The target is a peptidase S24/S26A/S26B/S26C domain-containing protein from the Bacteroidota/Chlorobiota group: MITKLGASDETTIRFFMSAAPCGRAPHMTEDEGTDLNFTAYWVPNPRDSYSVIATGDSMEDARIFAGDMLVIDAGRETIDGNIIVAWLNGELTVKRLQHDAEGRVMLVAENRKYAPMTITEHDDFRVLGIVTSVHRKL

The starting binder is an antibody Fv: VH: EVQLVQSGAEVKKPGSSVKVSCKASGGTFRDFVISWVRQAPGQGLEWMGGIILILDTQNYAQKFQGRVTITADESTSTAYMELSSLRSEDTAVYYCARSDGLRPLLPSWGQGTLVTVSS VL: NFMLTQPHSVSESPGKTVTISCTRSSGSISLNQVYWYQQRPGSAPTTVIYRASELPSGVPDRFSGSIDSSSNSASLTISGLKTEDEADYYCQSELNNNNRYVFGGGTKLTVL

A model of the two together, with the target as the first chain:
């Protein structure tokens, strides 16, 4: 499901510059935080942004798992190395974009059990947008 | 077979507004993306904006931002385009066109509405 | 964003083949579909190619489309030209699925 994201939400949360250590921290610094408009932070281009729910396991090595909410931006130019959401032959798919030496579009899974897929003129293919963030409720 | 029928030609004075209608028949109106495309005399096609009906969301070309308002009435299956602060260079044929939102294809076009802006 | 550039006019004799180009100024043309429309004088546009290589019902198979990634362009090819093919031709695409369409400047085809 693709859902267009709006910028009407002015909700803020406190954002702290200090990192939360995962191991031994050398010392603590003072950090009073700043108010962050959460929606604006994750969706800086709401006019062209959508959300999509990820399915399957083809992107697990990029830490994208089934059920994750992906924010995509359709207003930015897509280049090699981007993770994209695309329409392909009647289905939505999430892949890393490449072009081969002949200029053909290749869709690369971030999971070794899936082979790269070359797009031909017989495929019903178009990029919906680039993935700019991944969100997971715990 | 989706058909789009537009309102009739209009003559307007500079500084006024025009509102063109586009009535759809056939298909499921809620699933449409309605685009408005104009064509000045002797010129090419120029996309003005559109409305994604299922999302109730409008997109406008930068050139027309602030002057164009696109709306729709699902109960009558009718889309509207209103262009304000008219100038002589807004004289054009205004088309509505429909897609299903999954592809940028515009398979259905209205007949066009001539808007003439003259003093 | 990007522009689609077409030649202003092309001409060719009946029975011959003509190709109309559509060059994208930035971004890969291969990432998006390119659609082609025909407009006869006094009429609304009609679709002649609705994917780079796919014809709508009722369009003669002498119309074909293609993509050339190396020149970042699409082409509409019309073989066996007929006088009825005389019209303006527009390419169209968008940047990803942003529902903001871009038209080429149009090409006047004259059949002499």

The site centres on the target's strand from Phe125 to Gly129, a neighbouring patch of Leu97, His99 and Val105, and the loop from Ala74 to Thr78. It also takes in Ile2, Lys4, Arg47 and Tyr50. Binder residues carry H: or L: for the heavy or light chain, each numbered sequentially, and target residues have no prefix. All structures and binding verdicts here are computed, not measured.

H:Gly101 has no stable target contact, L:Glu94 grazes Arg126, and L:Asn98 rests against Ala74. Does putting glutamine in place of both H:Gly101 and L:Glu94, with glutamate in place of L:Asn98, improve recognition?

No, predicted recognition worsens sharply, and the start remains the working design. No reliable pose emerges, so contacts cannot show which change is responsible.

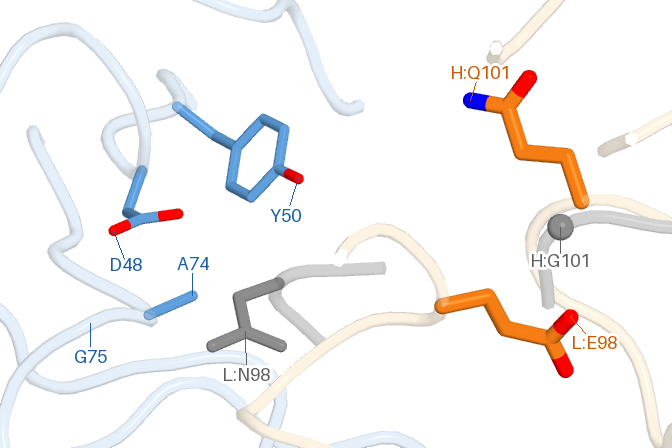
Glutamate at L:98 and glutamine at H:101 are overlaid on the earlier pose near Asp48, Tyr50 and Ala74, with old side chains gray, new ones orange and target residues blue. Throughout, dashed lines are the polar contacts of just the one model drawn; the text goes by what most predictions agree on, which may be fewer bonds.

L:Ser26 brushes Glu77, L:Asn96 hydrogen-bonds to Thr78 and the backbone of Ala74 and Arg76, and L:Arg100 lies against the like-charged Arg47. Does a design with arginine in place of L:Ser26, leucine in place of L:Asn96 and glutamate in place of L:Arg100 at least equal the working design?

No, it is predicted to fall far short. The binder cannot be placed with confidence, leaving the cause open.

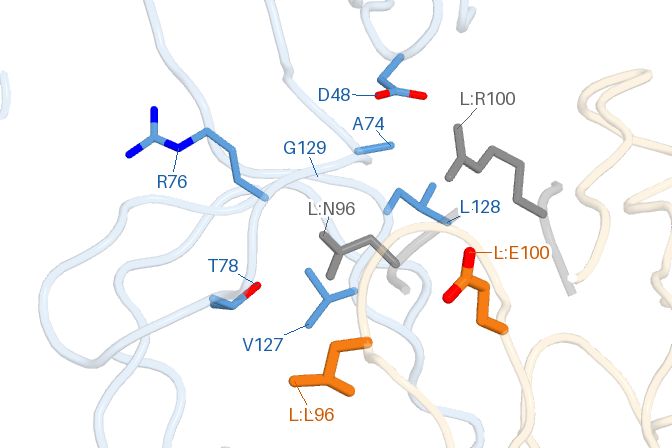
Leucine at L:96 and glutamate at L:100 appear with Asp48, Ala74, Arg76 and Thr78.

H:Leu55 touches Lys4, while L:Leu31 nestles among Thr78, Leu97, His99, Val105 and Val127. Is it neutral for binding to put phenylalanine in place of H:Leu55, tyrosine in place of L:Leu31 and leucine in place of the loop-binding L:Asn96?

No, it is predicted to be highly detrimental, again without a trustworthy pose. Tyrosine may be too bulky for that patch, but its effect is not isolated.

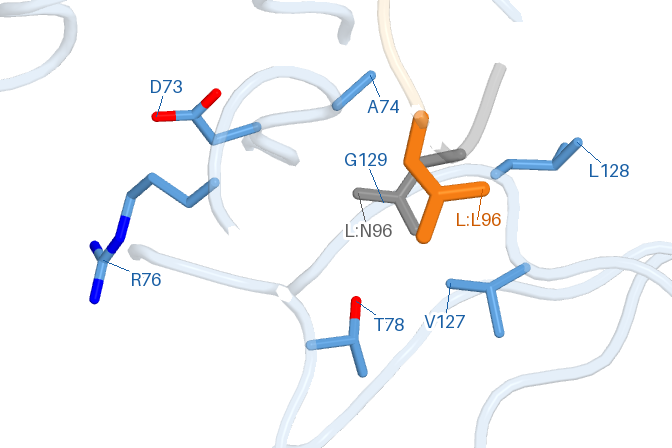
Leucine at L:96 is overlaid on the earlier pose beside Ala74, Arg76, Thr78 and Val127.

Does tryptophan in place of H:Thr57, which touches Lys4, improve recognition when combined with glutamine in place of L:Leu31 on the Leu97 patch?

No, predicted recognition is about the same, and neither change is kept. The binder adopts a different pose, with tryptophan against Tyr50, Ala74 and Leu128, and glutamine hydrogen-bonded to His99. The new packing may offset the loss of leucine's.

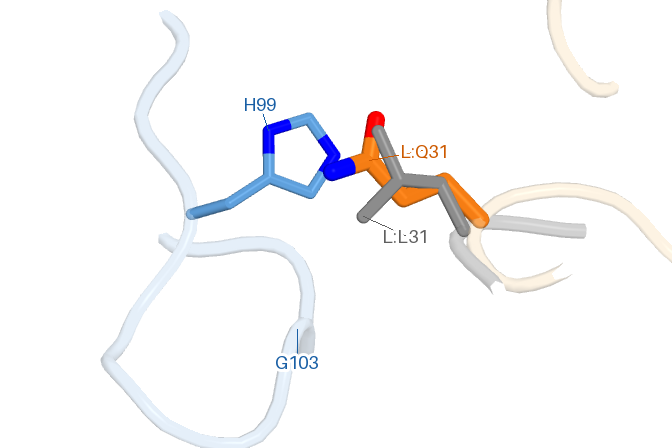
Glutamine at L:31 is shown with His99 and Gly103, with the old binder overlaid on the new pose.

H:Gly101, in the third heavy-chain loop, makes no lasting contact. Does phenylalanine in its place meet the standard of the working design?

Yes, it is predicted to surpass it, and this becomes the working design. Phenylalanine lies against Ile2 and Tyr50, and its backbone hydrogen-bonds to Arg126. The backbones of H:Leu55 and H:Asp56 also gain bonds to Lys4. The benefit may come from steadying a flexible glycine position as much as from the ring itself.

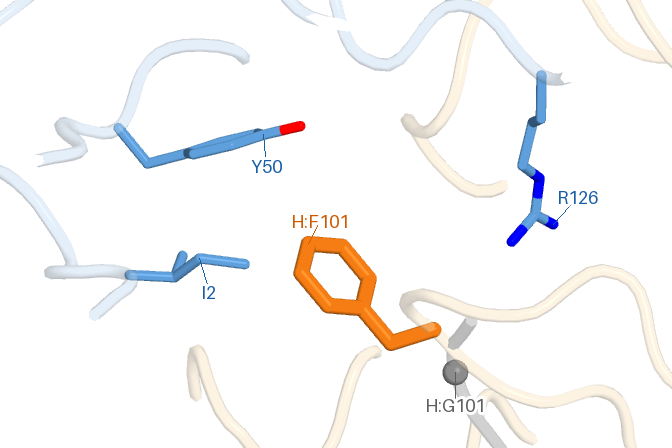
Phenylalanine at H:101 is shown with Ile2, Tyr50 and Arg126.

L:Gln33 hydrogen-bonds to the backbone of Phe125, and L:Asn96 still bonds to Ala74, Arg76 and Thr78. Is proline in place of L:Gln33, with phenylalanine in place of L:Asn96, neutral for binding?

No, the pair is predicted to be beneficial, and both are carried forward. Proline meets Arg126, phenylalanine lies along Gly75, Arg76 and Glu77, and L:Ser53 reaches Glu121 and His122. The added packing seems to outweigh the lost hydrogen bonds, though neither change can be credited alone.

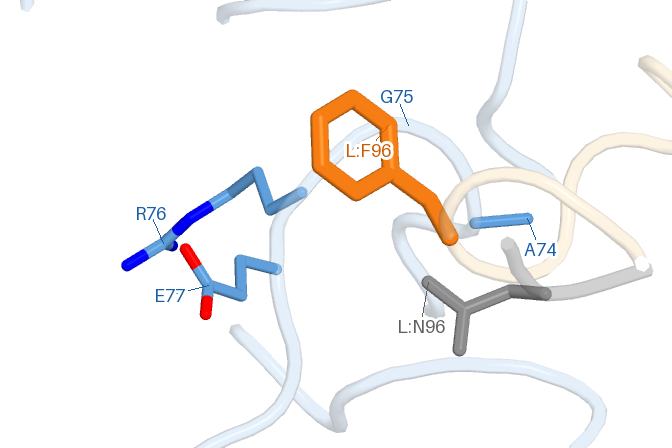
Phenylalanine at L:96 appears beside Ala74 through Glu77, with the old binder overlaid on the new pose.

Does tyrosine in place of L:Phe96, which covers Gly75 through Glu77, confer improved recognition?

No, modelled recognition is essentially unaffected, so phenylalanine stays. Tyrosine covers the same residues, suggesting that its hydroxyl adds little.

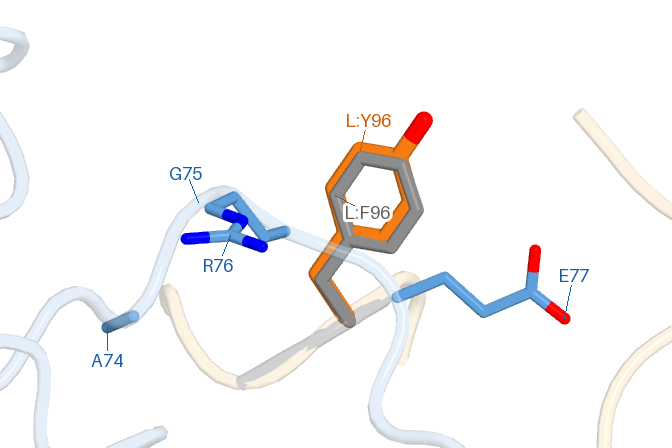
Tyrosine at L:96 is shown with Ala74, Gly75, Arg76 and Glu77.

L:Glu94 now forms a salt bridge with Arg126. If a binder must be at least as good as the working design, does tyrosine in place of L:Glu94 clear that bar?

Yes, it is a predicted match, though it is not adopted. Tyrosine finds no stable partner, so the salt bridge appears dispensable, perhaps because water competes well for those charges.

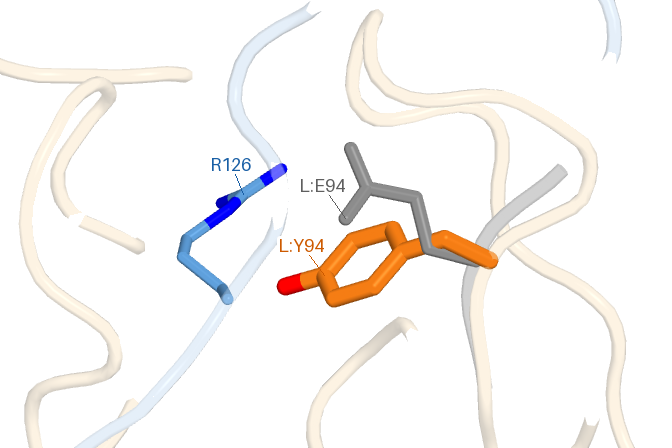
Tyrosine at L:94 is shown with Arg126.

H:Leu55 now rests on Tyr50, L:Ser30 skims Gly103, Val105 and Phe125, and L:Pro33 touches Arg126. Is it neutral to put phenylalanine in place of H:Leu55, methionine in place of L:Ser30 and glycine in place of L:Pro33?

No, computed binding improves, and all three enter the working design. Phenylalanine spans Lys4 and Tyr50, and methionine reaches Val105 and Thr120. Glycine makes no steady contact, but L:Leu31 and L:Arg51 now engage Phe125. Broader nonpolar coverage is a plausible reason for the shared gain.

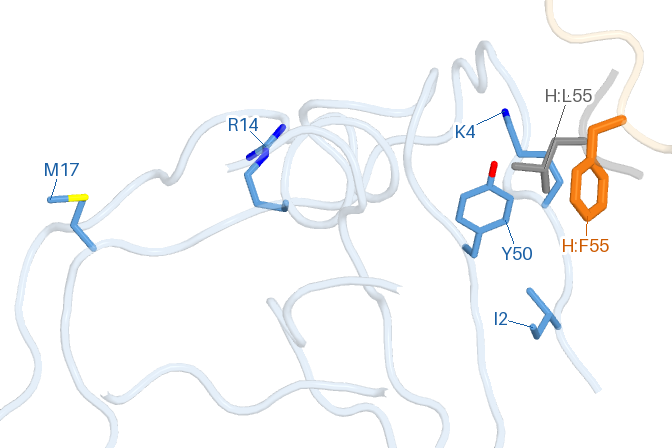
Phenylalanine at H:55 is shown with Ile2, Lys4 and Tyr50.

H:Phe32 has no regular target partner, while L:Phe96 lies on Gly75 through Glu77. Does tyrosine in place of H:Phe32, with leucine in place of L:Phe96, improve recognition?

No, predicted recognition holds level, and the working design stands. Tyrosine also stays unengaged, while leucine retains Gly75 and Glu77. Position L:96 apparently needs no ring here, which cautions against blaming leucine alone for the earlier losses.

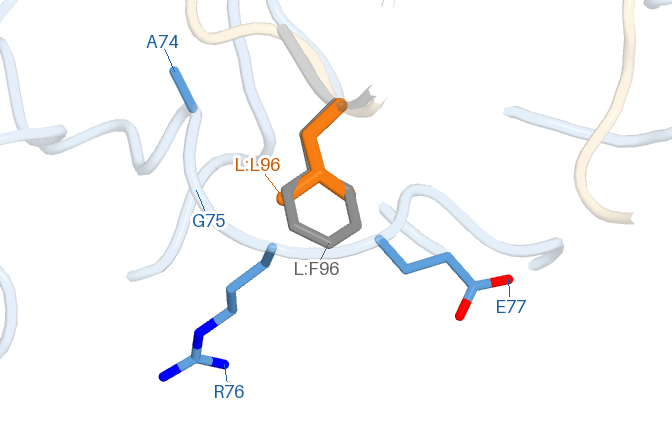
Leucine at L:96 appears beside Ala74 through Glu77.

H:Phe101 touches Ile2 and Tyr50. L:Asn97 sits against Ala74 and Val127, bonding to Thr78 and, through its backbone, to Ala74 and Arg126. Can a design with alanine in place of H:Phe101, serine in place of L:Asn97 and leucine in place of the loop-covering L:Phe96 keep up with the working design?

Yes, it is expected to match it, but does not replace it. Alanine keeps the backbone bond to Arg126, suggesting that the H:101 ring is not essential. Serine preserves asparagine's backbone bonds and adds a bond to the backbone of Val127.

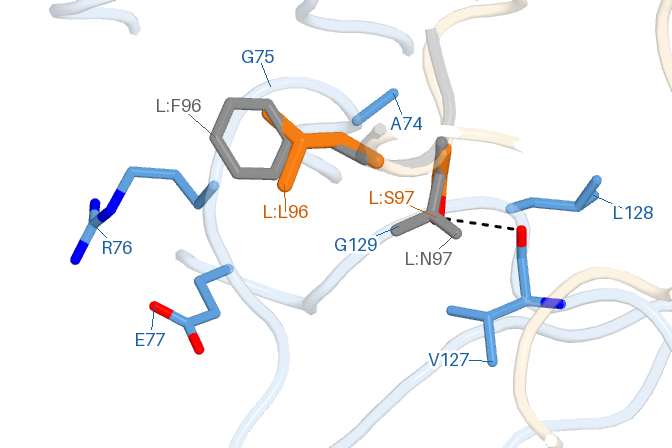
Serine at L:97 and leucine at L:96 are shown with Ala74 through Glu77, Val127 and Leu128.

H:Phe55 contacts Lys4 and Tyr50, H:Leu102 touches Ile2, and L:Asn97 links the Ala74 loop to the Arg126 strand. Is binding indifferent to tyrosine in place of H:Phe55 and arginine in place of both H:Leu102 and L:Asn97?

No, predicted binding is far worse, and the changes are dropped. Both heavy-chain replacements keep their partners, but L:Arg97 touches only Gly75 and loses the hydrogen bonds. A long, charged side chain probably fits poorly there, though the other changes may contribute.

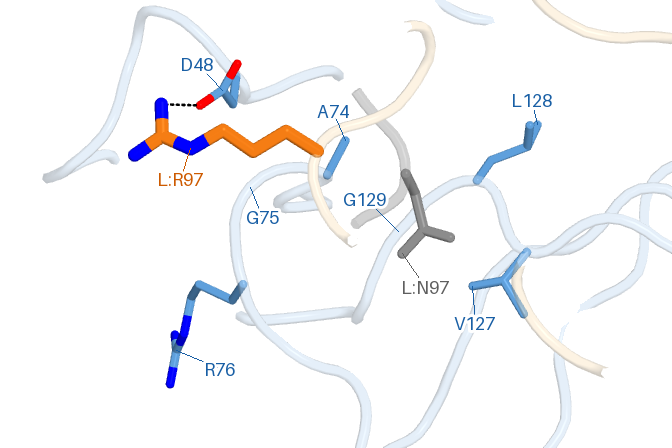
Arginine at L:97 is shown with Asp48, Ala74, Gly75 and Val127.

L:Leu31 contacts Thr78, Leu97, His99, Val105 and Phe125, while L:Asn98 bonds to Asp48 and touches Ala74. Does isoleucine in place of L:Leu31, with threonine in place of L:Asn98, improve recognition?

No, computed recognition barely moves, and neither is retained. Isoleucine occupies much the same patch, trading Val105 and Phe125 for Val127. Threonine loses the Asp48 bond, but a new salt bridge from L:Arg100 to Asp48 may compensate.

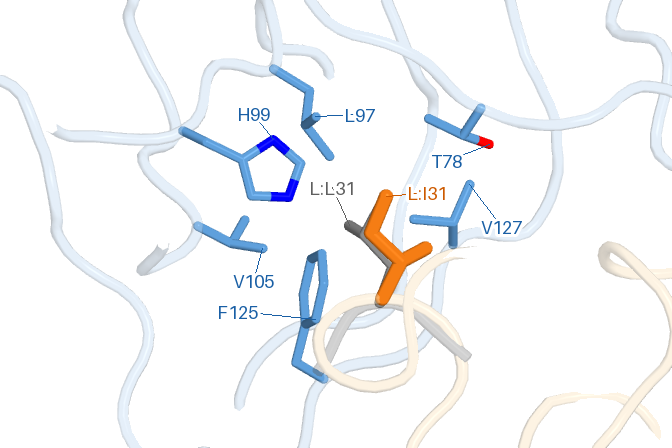
Isoleucine at L:31 is shown with Thr78, Leu97, His99, Val105, Phe125 and Val127.

L:Met30 leans on Val105 and Thr120, and L:Asn97 bonds to Ala74, Thr78 and Arg126. Is a design with isoleucine in place of L:Met30 and serine in place of L:Asn97 at least as good as the working design?

Yes, it matches it in prediction, without displacing it. Isoleucine keeps methionine's partners and adds Ile119, while serine again preserves the backbone bonds. Both seem to do much the same job as the residues they replace.

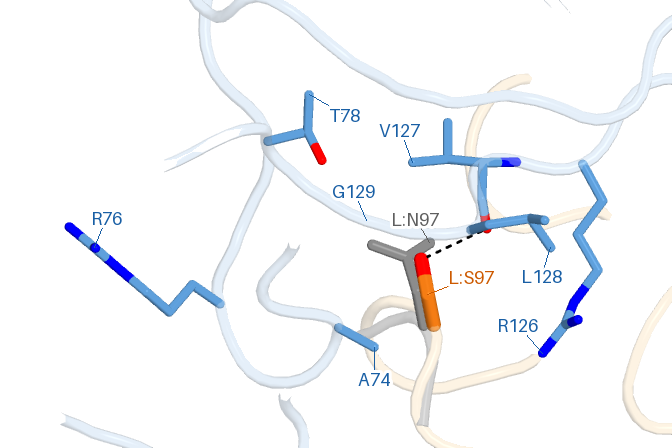
Serine at L:97 is shown with Ala74, Thr78, Arg126, Val127 and Leu128.

The best design overall, predicted to bind far better than the start, carries H:Phe55, H:Phe101, L:Met30, L:Gly33 and L:Phe96: VH: EVQLVQSGAEVKKPGSSVKVSCKASGGTFRDFVISWVRQAPGQGLEWMGGIILIFDTQNYAQKFQGRVTITADESTSTAYMELSSLRSEDTAVYYCARSDFLRPLLPSWGQGTLVTVSS VL: NFMLTQPHSVSESPGKTVTISCTRSSGSIMLNGVYWYQQRPGSAPTTVIYRASELPSGVPDRFSGSIDSSSNSASLTISGLKTEDEADYYCQSELFNNNRYVFGGGTKLTVL

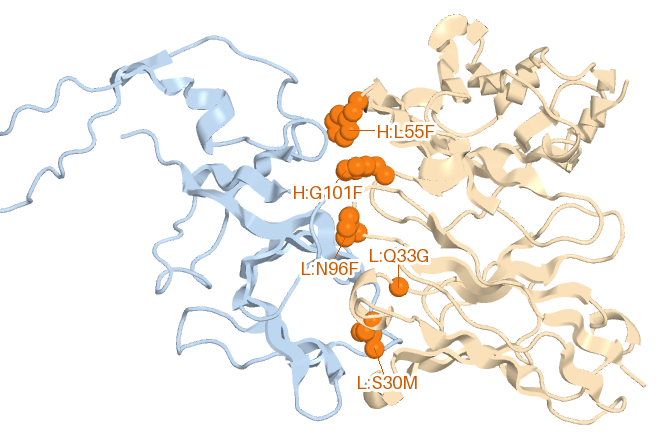
The final complex shows the target in pale blue, the binder in pale orange and side chains that differ from the start as orange spheres.

The predictions favor nonpolar packing around a hydrogen-bonded centre. H:Phe55 and H:Phe101 cover Ile2, Lys4 and Tyr50, although alanine at H:101 is tolerated in a design that keeps its backbone bond to Arg126. Aliphatic side chains at L:30 and L:31 suit the surface around Leu97 and Val105, and phenylalanine, tyrosine or leucine at L:96 suits the Gly75 loop once H:101 has been changed. At the centre, a small polar residue at L:97, asparagine or serine, maintains backbone bonds to Ala74 and Arg126. Neither a side chain at L:33 nor the L:94 salt bridge appears necessary. The predictions argue against arginine at L:97 and, less clearly, tyrosine at L:31 or glutamine at H:101, though each appears only alongside other changes.